The target was a transcription factor domain-containing protein from the fungal order Pleosporales, and the sequence used may represent a single domain of it. Its binding site was a mostly helical surface that combined aromatic and aliphatic side chains with several charged ones.

Target sequence: MARIATIYHHLHAKLRLRKWSPTGVANFVFQADDQLADVIEHLPVHLQHCDDTSISNQQELQNRFPWIATQRTSLVIVLLYFRLAINRVLQVYWLEGSTNFARARAICLSSAVGVIRCATTGQEHFSRLRSWDFAMLIFSATVTLALEVRRVDDADPQLIEAIADSVQTLERVESQNNLAKEARRILDEMRLV

Starting sequence of the 63-residue minibinder: MSKEEILEFIDLLKEDLEIFEELAEDFKKNGSKRLAKRLLFFLEDFKEELKEHKEQIEEAIKN

Structure prediction before any mutation:
Amino acid sequence: MARIATIYHHLHAKLRLRKWSPTGVANFVFQADDQLADVIEHLPVHLQHCDDTSISNQQELQNRFPWIATQRTSLVIVLLYFRLAINRVLQVYWLEGSTNFARARAICLSSAVGVIRCATTGQEHFSRLRSWDFAMLIFSATVTLALEVRRVDDADPQLIEAIADSVQTLERVESQNNLAKEARRILDEMRLV
Amino acid sequence: MSKEEILEFIDLLKEDLEIFEELAEDFKKNGSKRLAKRLLFFLEDFKEELKEHKEQIEEAIKN
Repeated sequence: MARIATIYHHLHAKLRLRKWSPTGVANFVFQADDQLADVIEHLPVHLQHCDDTSISNQQELQNRFPWIATQRTSLVIVLLYFRLAINRVLQVYWLEGSTNFARARAICLSSAVGVIRCATTGQEHFSRLRSWDFAMLIFSATVTLALEVRRVDDADPQLIEAIADSVQTLERVESQNNLAKEARRILDEMRLV
Repeated sequence: MSKEEILEFIDLLKEDLEIFEELAEDFKKNGSKRLAKRLLFFLEDFKEELKEHKEQIEEAIKN
């Protein structure tokens, strides 16, 4: 997490320094994505042995049950989300018609689908979806896909399916999570416009 | 995730919200002013939730 946060903050700090050309922005994005891919490649297989107990007994209870896959899924979702977020910086350019960002577009959209797929799979994810932070991750990824579907004539059916899955998932928890309810309403309106 | 990792995640989410502010401006100019207003209200609610959660975690770290 510390290295991931550093990569993200460094990218945005560079972007805030001045107005860059689309190519200049792309170079910073490519550098950040390469650094993130290196972090992912060097992740130890045994991450579960390093859990911090700082967030009380709730994390310990989750670790005591055979829900270790749930913790690994949460890490995967966060990593995919930041990969999405880094490459999404370029989305405005390829939606305006630029053809030079195909790599960033592919990574961004696949990462967004990945966030949604990981968040909507398995029964254990419902307890996490009651948390406002994972609802926000699903919302953010889904908005990215919705913008793509709205702006292109022949959208990939997998994007449309992922959007539908995310809306359904937010709908299932909205009685327990007002942010999920608001997110679902925004996504429904975006799909109609 | 540790308390420190959650704080880093909250900070990253706060920075990512800037994209949605730009989206709200696009909706205002090129689409629905109602959708733009709804998105801006959502963002304010979410920022408040992030702020409250961050403060709770920082207090727990002090103790």

All structures were modelled, and every effect on binding described here came from a computed assessment of the interface rather than from an experiment.

The binder presented two helices. The first ran from target Met1 past Tyr81 and Arg88 to Leu147, and the second from target Met190 past Leu179 to Trp132. Each step made one or two swaps in the parent sequence, meaning the best binder up to that point, and was judged against it.

In step 1, Phe20→Gln was predicted to be neutral. The ring, on the first helix, had rested against target Met136, Phe139, Ser140 and Val143. Glutamine instead hydrogen-bonded to target Ser140 and lay against Arg88, which may have offset the lost nonpolar contact. The swap was not kept.

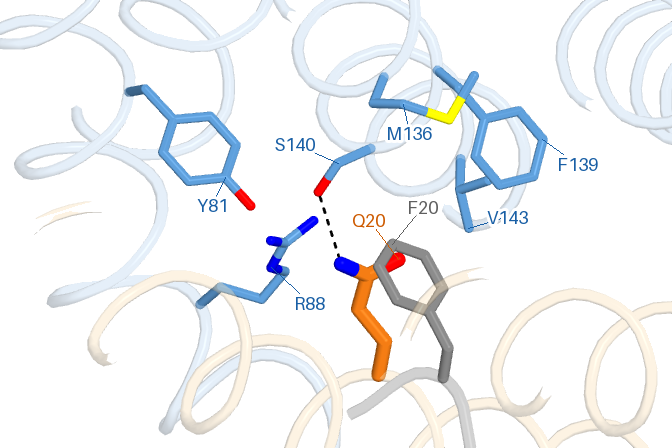
Phe20→Gln near target Met136, Phe139, Ser140 and Arg88, with the old side chain in gray, the new one in orange and target residues in blue. In every panel, a dashed line is a polar contact in that particular model; the discussion ignores those that don't recur across predictions.

Step 2, Asp16→Trp, scored below the parent sequence. The aspartate had formed hydrogen bonds with target Tyr8 and Tyr81 and a salt bridge with target Arg88. The variant could not be placed reliably, plausibly because a bulky, uncharged indole could not replace a carboxylate among these donors.

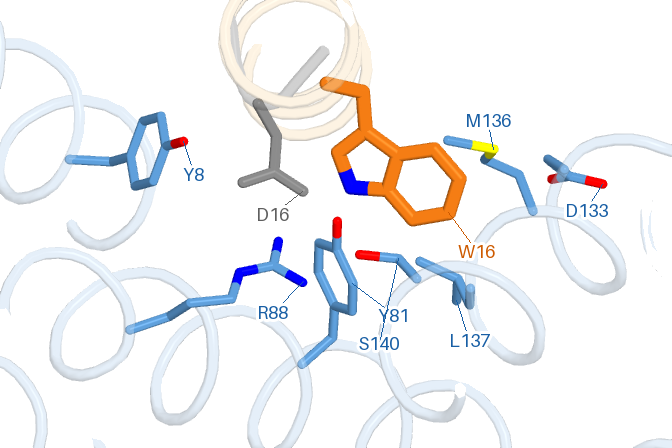
Asp16→Trp, laid onto the parent's pose, beside target Tyr8, Tyr81 and Arg88.

For Leu12→Val/Phe20→Pro, in step 3, the predicted effect was negative. Binder Leu12 had sat among target Ala5, Tyr8, His9 and Phe82, and the variant had no dependable binding geometry. Proline lacks the backbone hydrogen that a helix needs, making it the likelier cause, although this step alone could not separate the swaps.

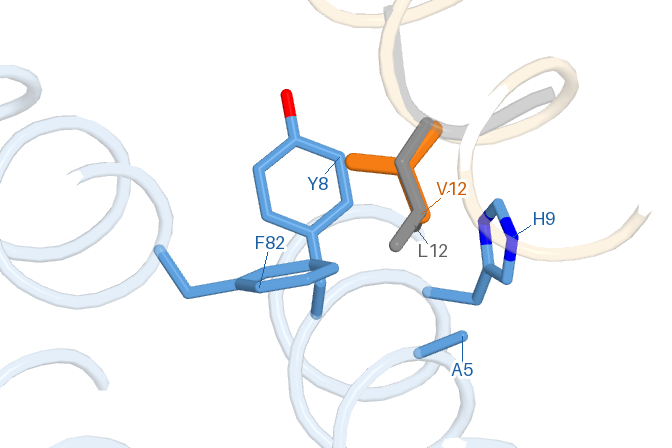
Leu12→Val among target Ala5, Tyr8, His9 and Phe82.

Step 4, Leu13→Ile/Phe46→Leu, scored about level with the parent sequence and was not retained. Binder residue 13 exchanged its contact with target Tyr81 for Trp132 and Met136, while binder Asp16 lost its hydrogen bond to target Tyr8. On the second helix, Leu46 still reached target Trp132, Met136 and Leu179, suggesting that a smaller hydrophobic group could serve in this setting.

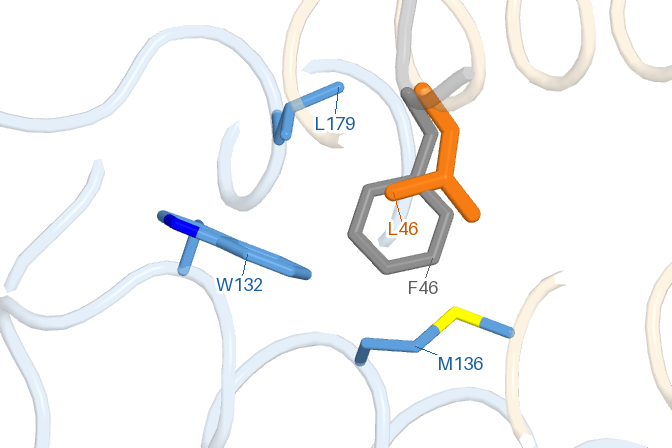
Phe46→Leu beside target Trp132, Met136 and Leu179.

In step 5, Phe46→Tyr/His53→Leu was predicted to be neutral. Tyrosine stayed against target Trp132 and Met136 but lost Leu179, and leucine did not maintain the histidine's contact with target Trp132. A new salt bridge from binder Glu15 to target Arg16 may have compensated. The parent sequence was unchanged.

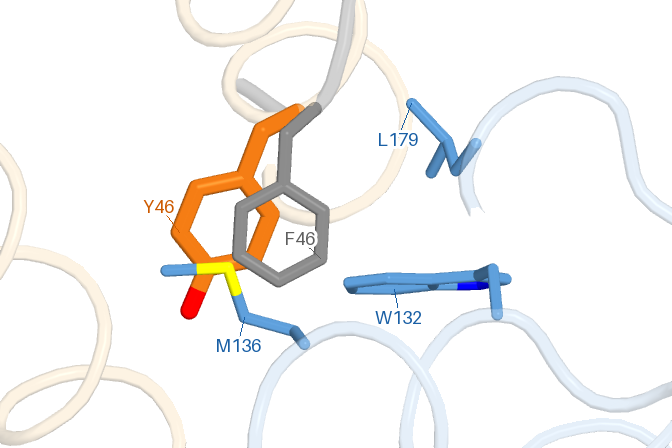
Phe46→Tyr with target Trp132, Met136 and Leu179.

Step 6, Phe20→Pro/Ser32→Lys, was predicted to be deleterious. Ser32, in the binder's connecting loop, had only grazed target Glu189, whereas Phe20 lay within the interface. The variant's position on the target was uncertain. Both proline-containing variants had now fallen short, consistent with disruption of the first helix.

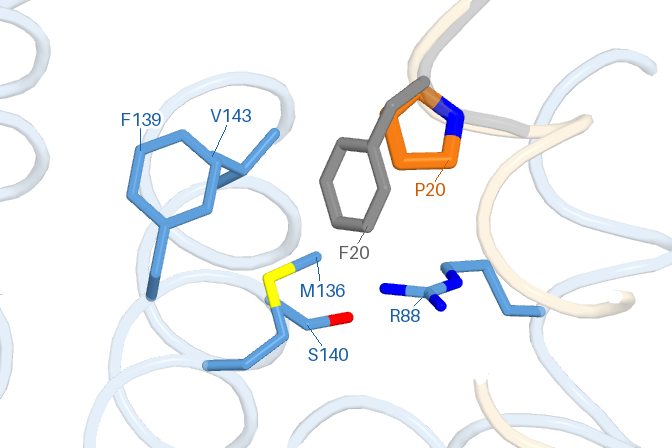
Phe20→Pro facing target Met136, Phe139, Ser140 and Val143.

In step 7, Glu5→Asp/Gln56→Lys scored above the parent sequence. The shorter acid, near the start of the first helix, touched target Met1 as glutamate had, and binder residue 56 had no stable target contact before or after. The contacts did not explain the gain, and neither swap could be credited alone. Both were carried forward.

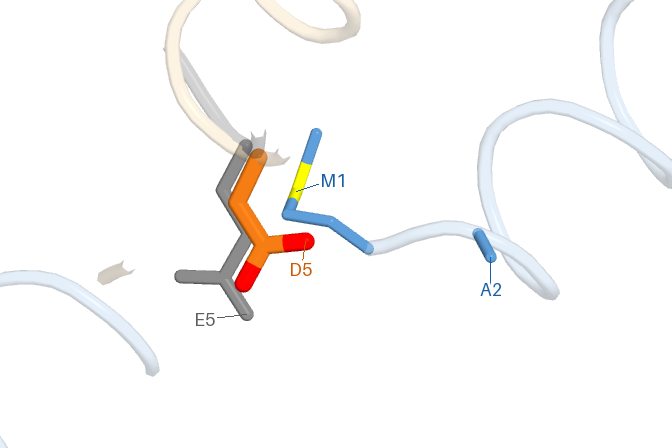
Glu5→Asp next to target Met1 and Ala2.

The predicted effect of step 8, Leu35→His/Leu39→Ala, was strongly negative. On the second helix, Leu35 had covered target Ile186, Glu189 and Met190, and Leu39 had met target Phe139. No trustworthy complex emerged. Making one side chain more polar while truncating the other probably removed much of the hydrophobic face at this end of the helix.

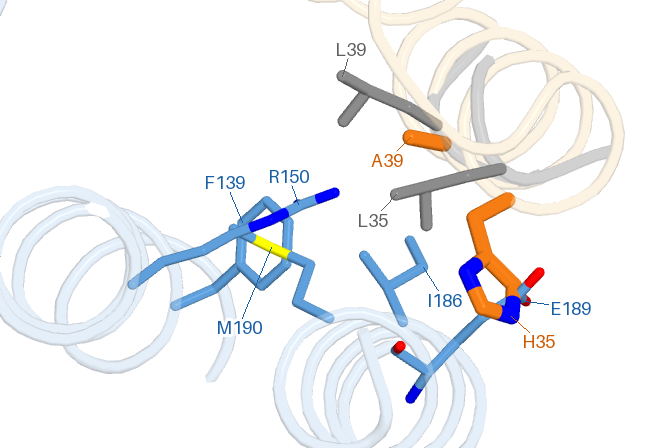
Leu35→His/Leu39→Ala, superimposed on the parent's pose, near target Phe139, Ile186, Glu189 and Met190.

Step 9, Glu8→Lys/Phe27→Pro, scored far below the parent sequence. Binder Glu8 had only brushed target Met1 and Ala2, while binder Phe27 had leaned on target Met190. The new contacts could not be assigned with confidence. Replacing a helical aromatic residue with proline was a plausible cause, but the charge reversal may also have contributed.

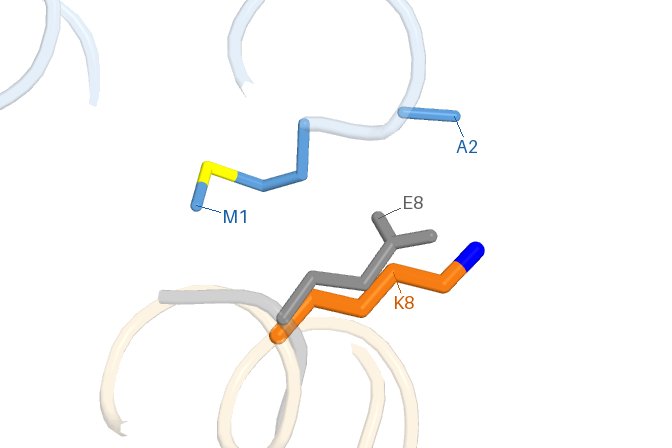
Glu8→Lys beside target Met1 and Ala2.

In step 10, Leu12→Val alone was predicted to be beneficial. Valine gave up target Ala5 in this model but kept Tyr8, His9 and Phe82, and binder Glu15 gained a contact with target Tyr8 and a salt bridge to target Arg16. The smaller side chain may have let the helix settle more closely. Val12 entered the parent sequence, and the result pointed to proline as the liability in step 3.

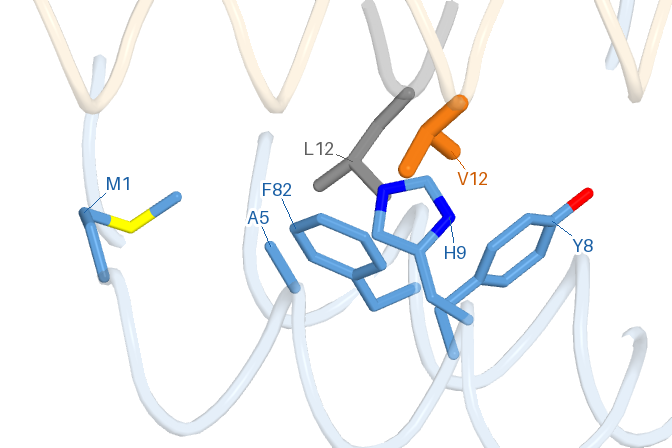
Leu12→Val with target Met1, Ala5, Tyr8, His9 and Phe82.

Step 11, Glu8→Asp/Leu23→His, was predicted to be strongly deleterious. In the parent, binder Glu8 had touched target Ala5 and binder Leu23 had met target Leu147, but the variant found no well-defined placement. Histidine may have been a poor partner for that leucine, and aspartate favors helices less than glutamate does, so either swap could have been costly.

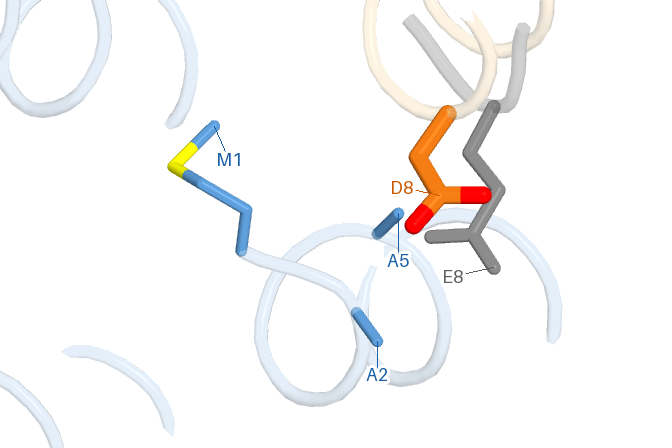
Glu8→Asp near target Met1, Ala2 and Ala5.

In step 12, Asp45→Ser/Phe46→Leu scored below the parent sequence. Serine removed a negative charge close to target Glu182 but also lost the contact with it, and scarcely reached target Leu179. Binder Leu46 retained target Met136 and Leu179, yet binder Phe20 and Phe42 both lost touch with that methionine. Looser packing may have outweighed any relief of repulsion. Since Leu46 had been tolerated in step 4, the cost may have depended on the serine or on the altered background.

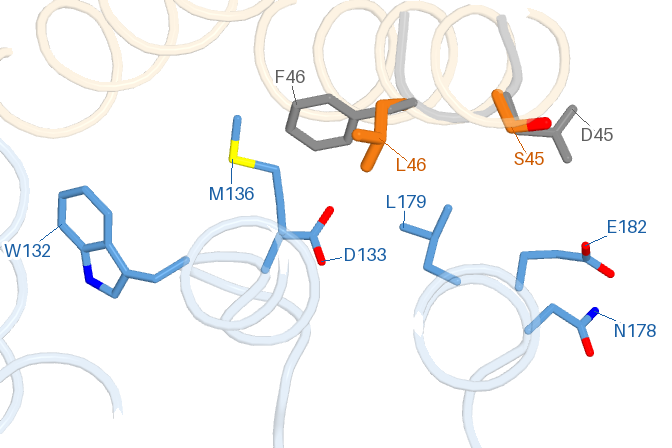
Asp45→Ser/Phe46→Leu opposite target Met136, Leu179 and Glu182.

Step 13, Leu50→Met, had a negative predicted effect. Both side chains lay against target Trp132 from the second helix, so the contacts offered no explanation. Branched leucine may simply have suited the indole better than the more flexible methionine.

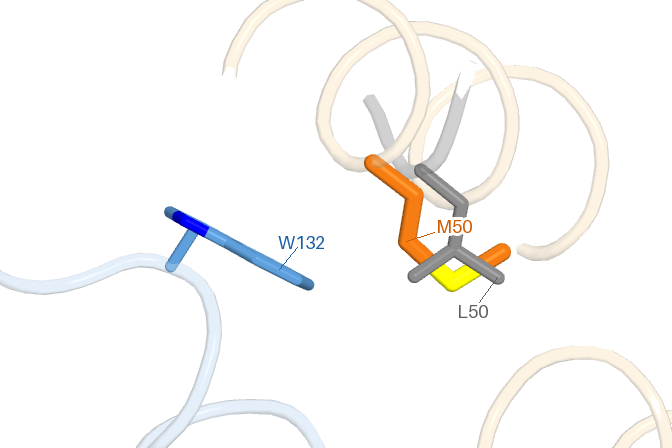
Leu50→Met beside target Trp132.

In step 14, Phe20→Ile/Leu39→Asp scored far below the parent sequence. The original residues had converged on target Phe139 from the two helices, and the variant could not be positioned with any certainty. Burying a carboxylate there was the likelier problem, given that position 20 had accepted glutamine, although β-branched isoleucine might also have fitted poorly.

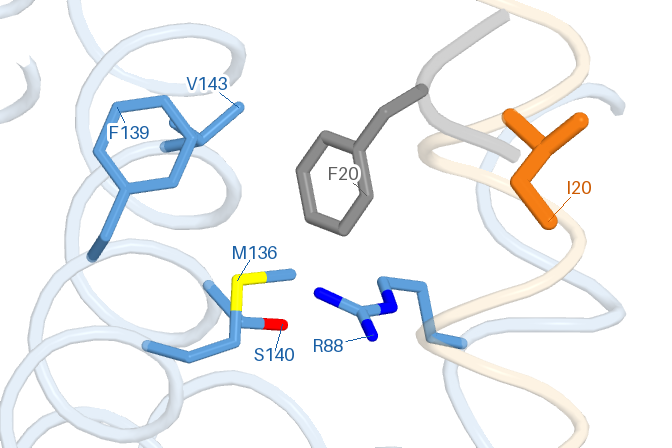
Phe20→Ile, overlaid on the parent's pose, with target Met136, Phe139, Ser140 and Val143.

For step 15, Ile19→Tyr/Arg38→Trp, the predicted effect was positive. Isoleucine had hardly reached target Arg88, whereas tyrosine lay against both Arg88 and Gln91 and hydrogen-bonded to the latter. On the second helix, Arg38 had formed a salt bridge with target Glu189 but sat close to the like charge of target Arg185. Tryptophan gave up both interactions and spread over target Arg185, Ile186 and Glu189, while the backbone of binder Phe42 gained a hydrogen bond to target Glu182. Broader packing and reduced repulsion probably helped, though the swaps were not tested separately. Both joined the parent sequence.

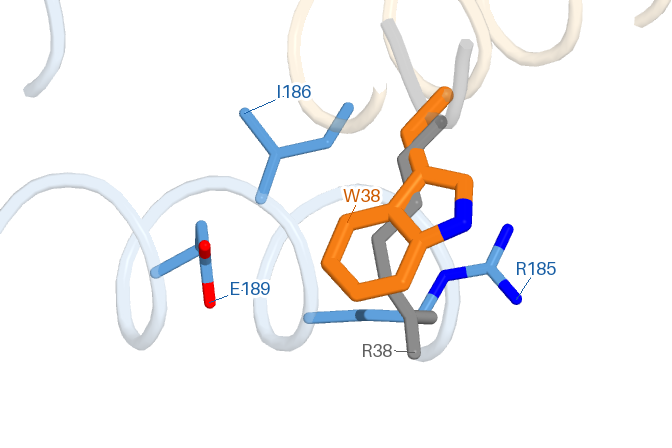
Arg38→Trp alongside target Arg185, Ile186 and Glu189.

Step 16, Asp11→Asn/His53→Asn, was predicted to be strongly deleterious. Binder residue 11 only skimmed target His9 in either form. In this parent, His53 had both touched and hydrogen-bonded to target Trp132, and asparagine kept the contact without the bond. Binder Ile6 and Phe9 also lost that tryptophan, and binder Val12 lost target His9. A looser enclosure of the indole was a plausible cause, but leucine at position 53 had been tolerated in the earlier background of step 5, and the lost charge at position 11 could not be excluded.

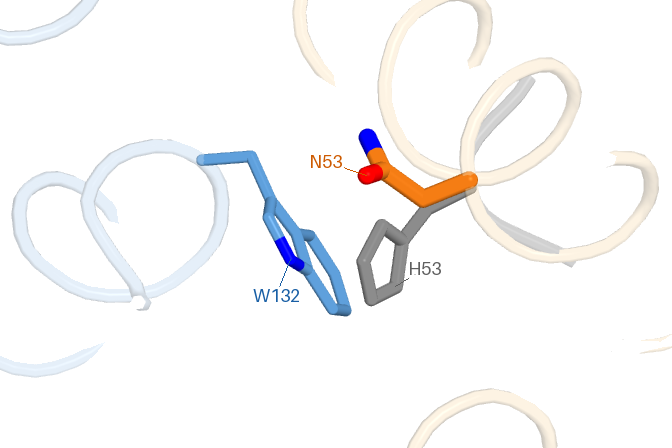
His53→Asn next to target Trp132.

The best design was therefore the product of step 15, which carried Glu5→Asp/Leu12→Val/Ile19→Tyr/Arg38→Trp/Gln56→Lys. It scored far above the starting sequence, and its interface was predicted with confidence.

Final sequence: MSKEDILEFIDVLKEDLEYFEELAEDFKKNGSKRLAKWLLFFLEDFKEELKEHKEKIEEAIKN

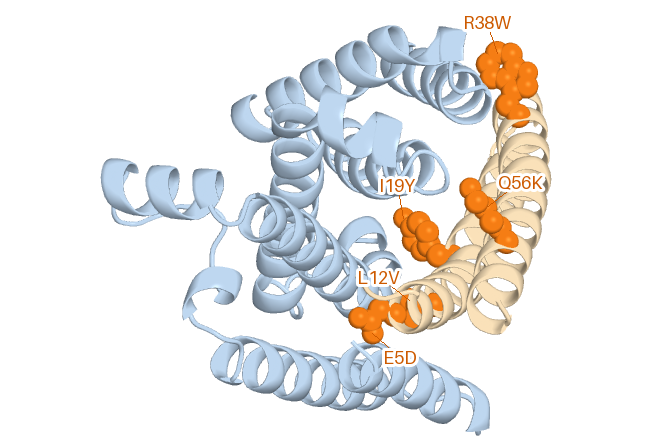
The whole final complex, with the target in pale blue, the binder in pale orange and the side chains that differ from the start as orange spheres.

The predictions favored two intact helices with a largely hydrophobic face and a few well-placed polar groups. On the first helix, Phe9 and a compact Val12 covered the region around target Phe82, and the Asp16 carboxylate engaged target Tyr8, Tyr81 and Arg88. Binder Leu23, Phe27, Leu35, Leu39 and Phe42 supplied nonpolar cover for target Phe139, Leu147, Ile186 and Met190. Binder Ile6, Phe9, Leu50 and His53 helped enclose target Trp132, with leucine preferred to methionine at position 50. Aromatic residues at binder positions 19 and 38 were favored as a pair, each lying against a target arginine, and Asp5 with Lys56 was favored for reasons the contacts did not reveal. There was some latitude at binder position 20, which accepted glutamine, and, depending on context, at position 46.

The predictions disfavored tryptophan in place of binder Asp16. On the less direct evidence of paired swaps, they also argued against proline in the first helix, polar or very small replacements for the leucines at positions 23, 35 and 39, and combinations that loosened the binder's packing around target Trp132 or Met136.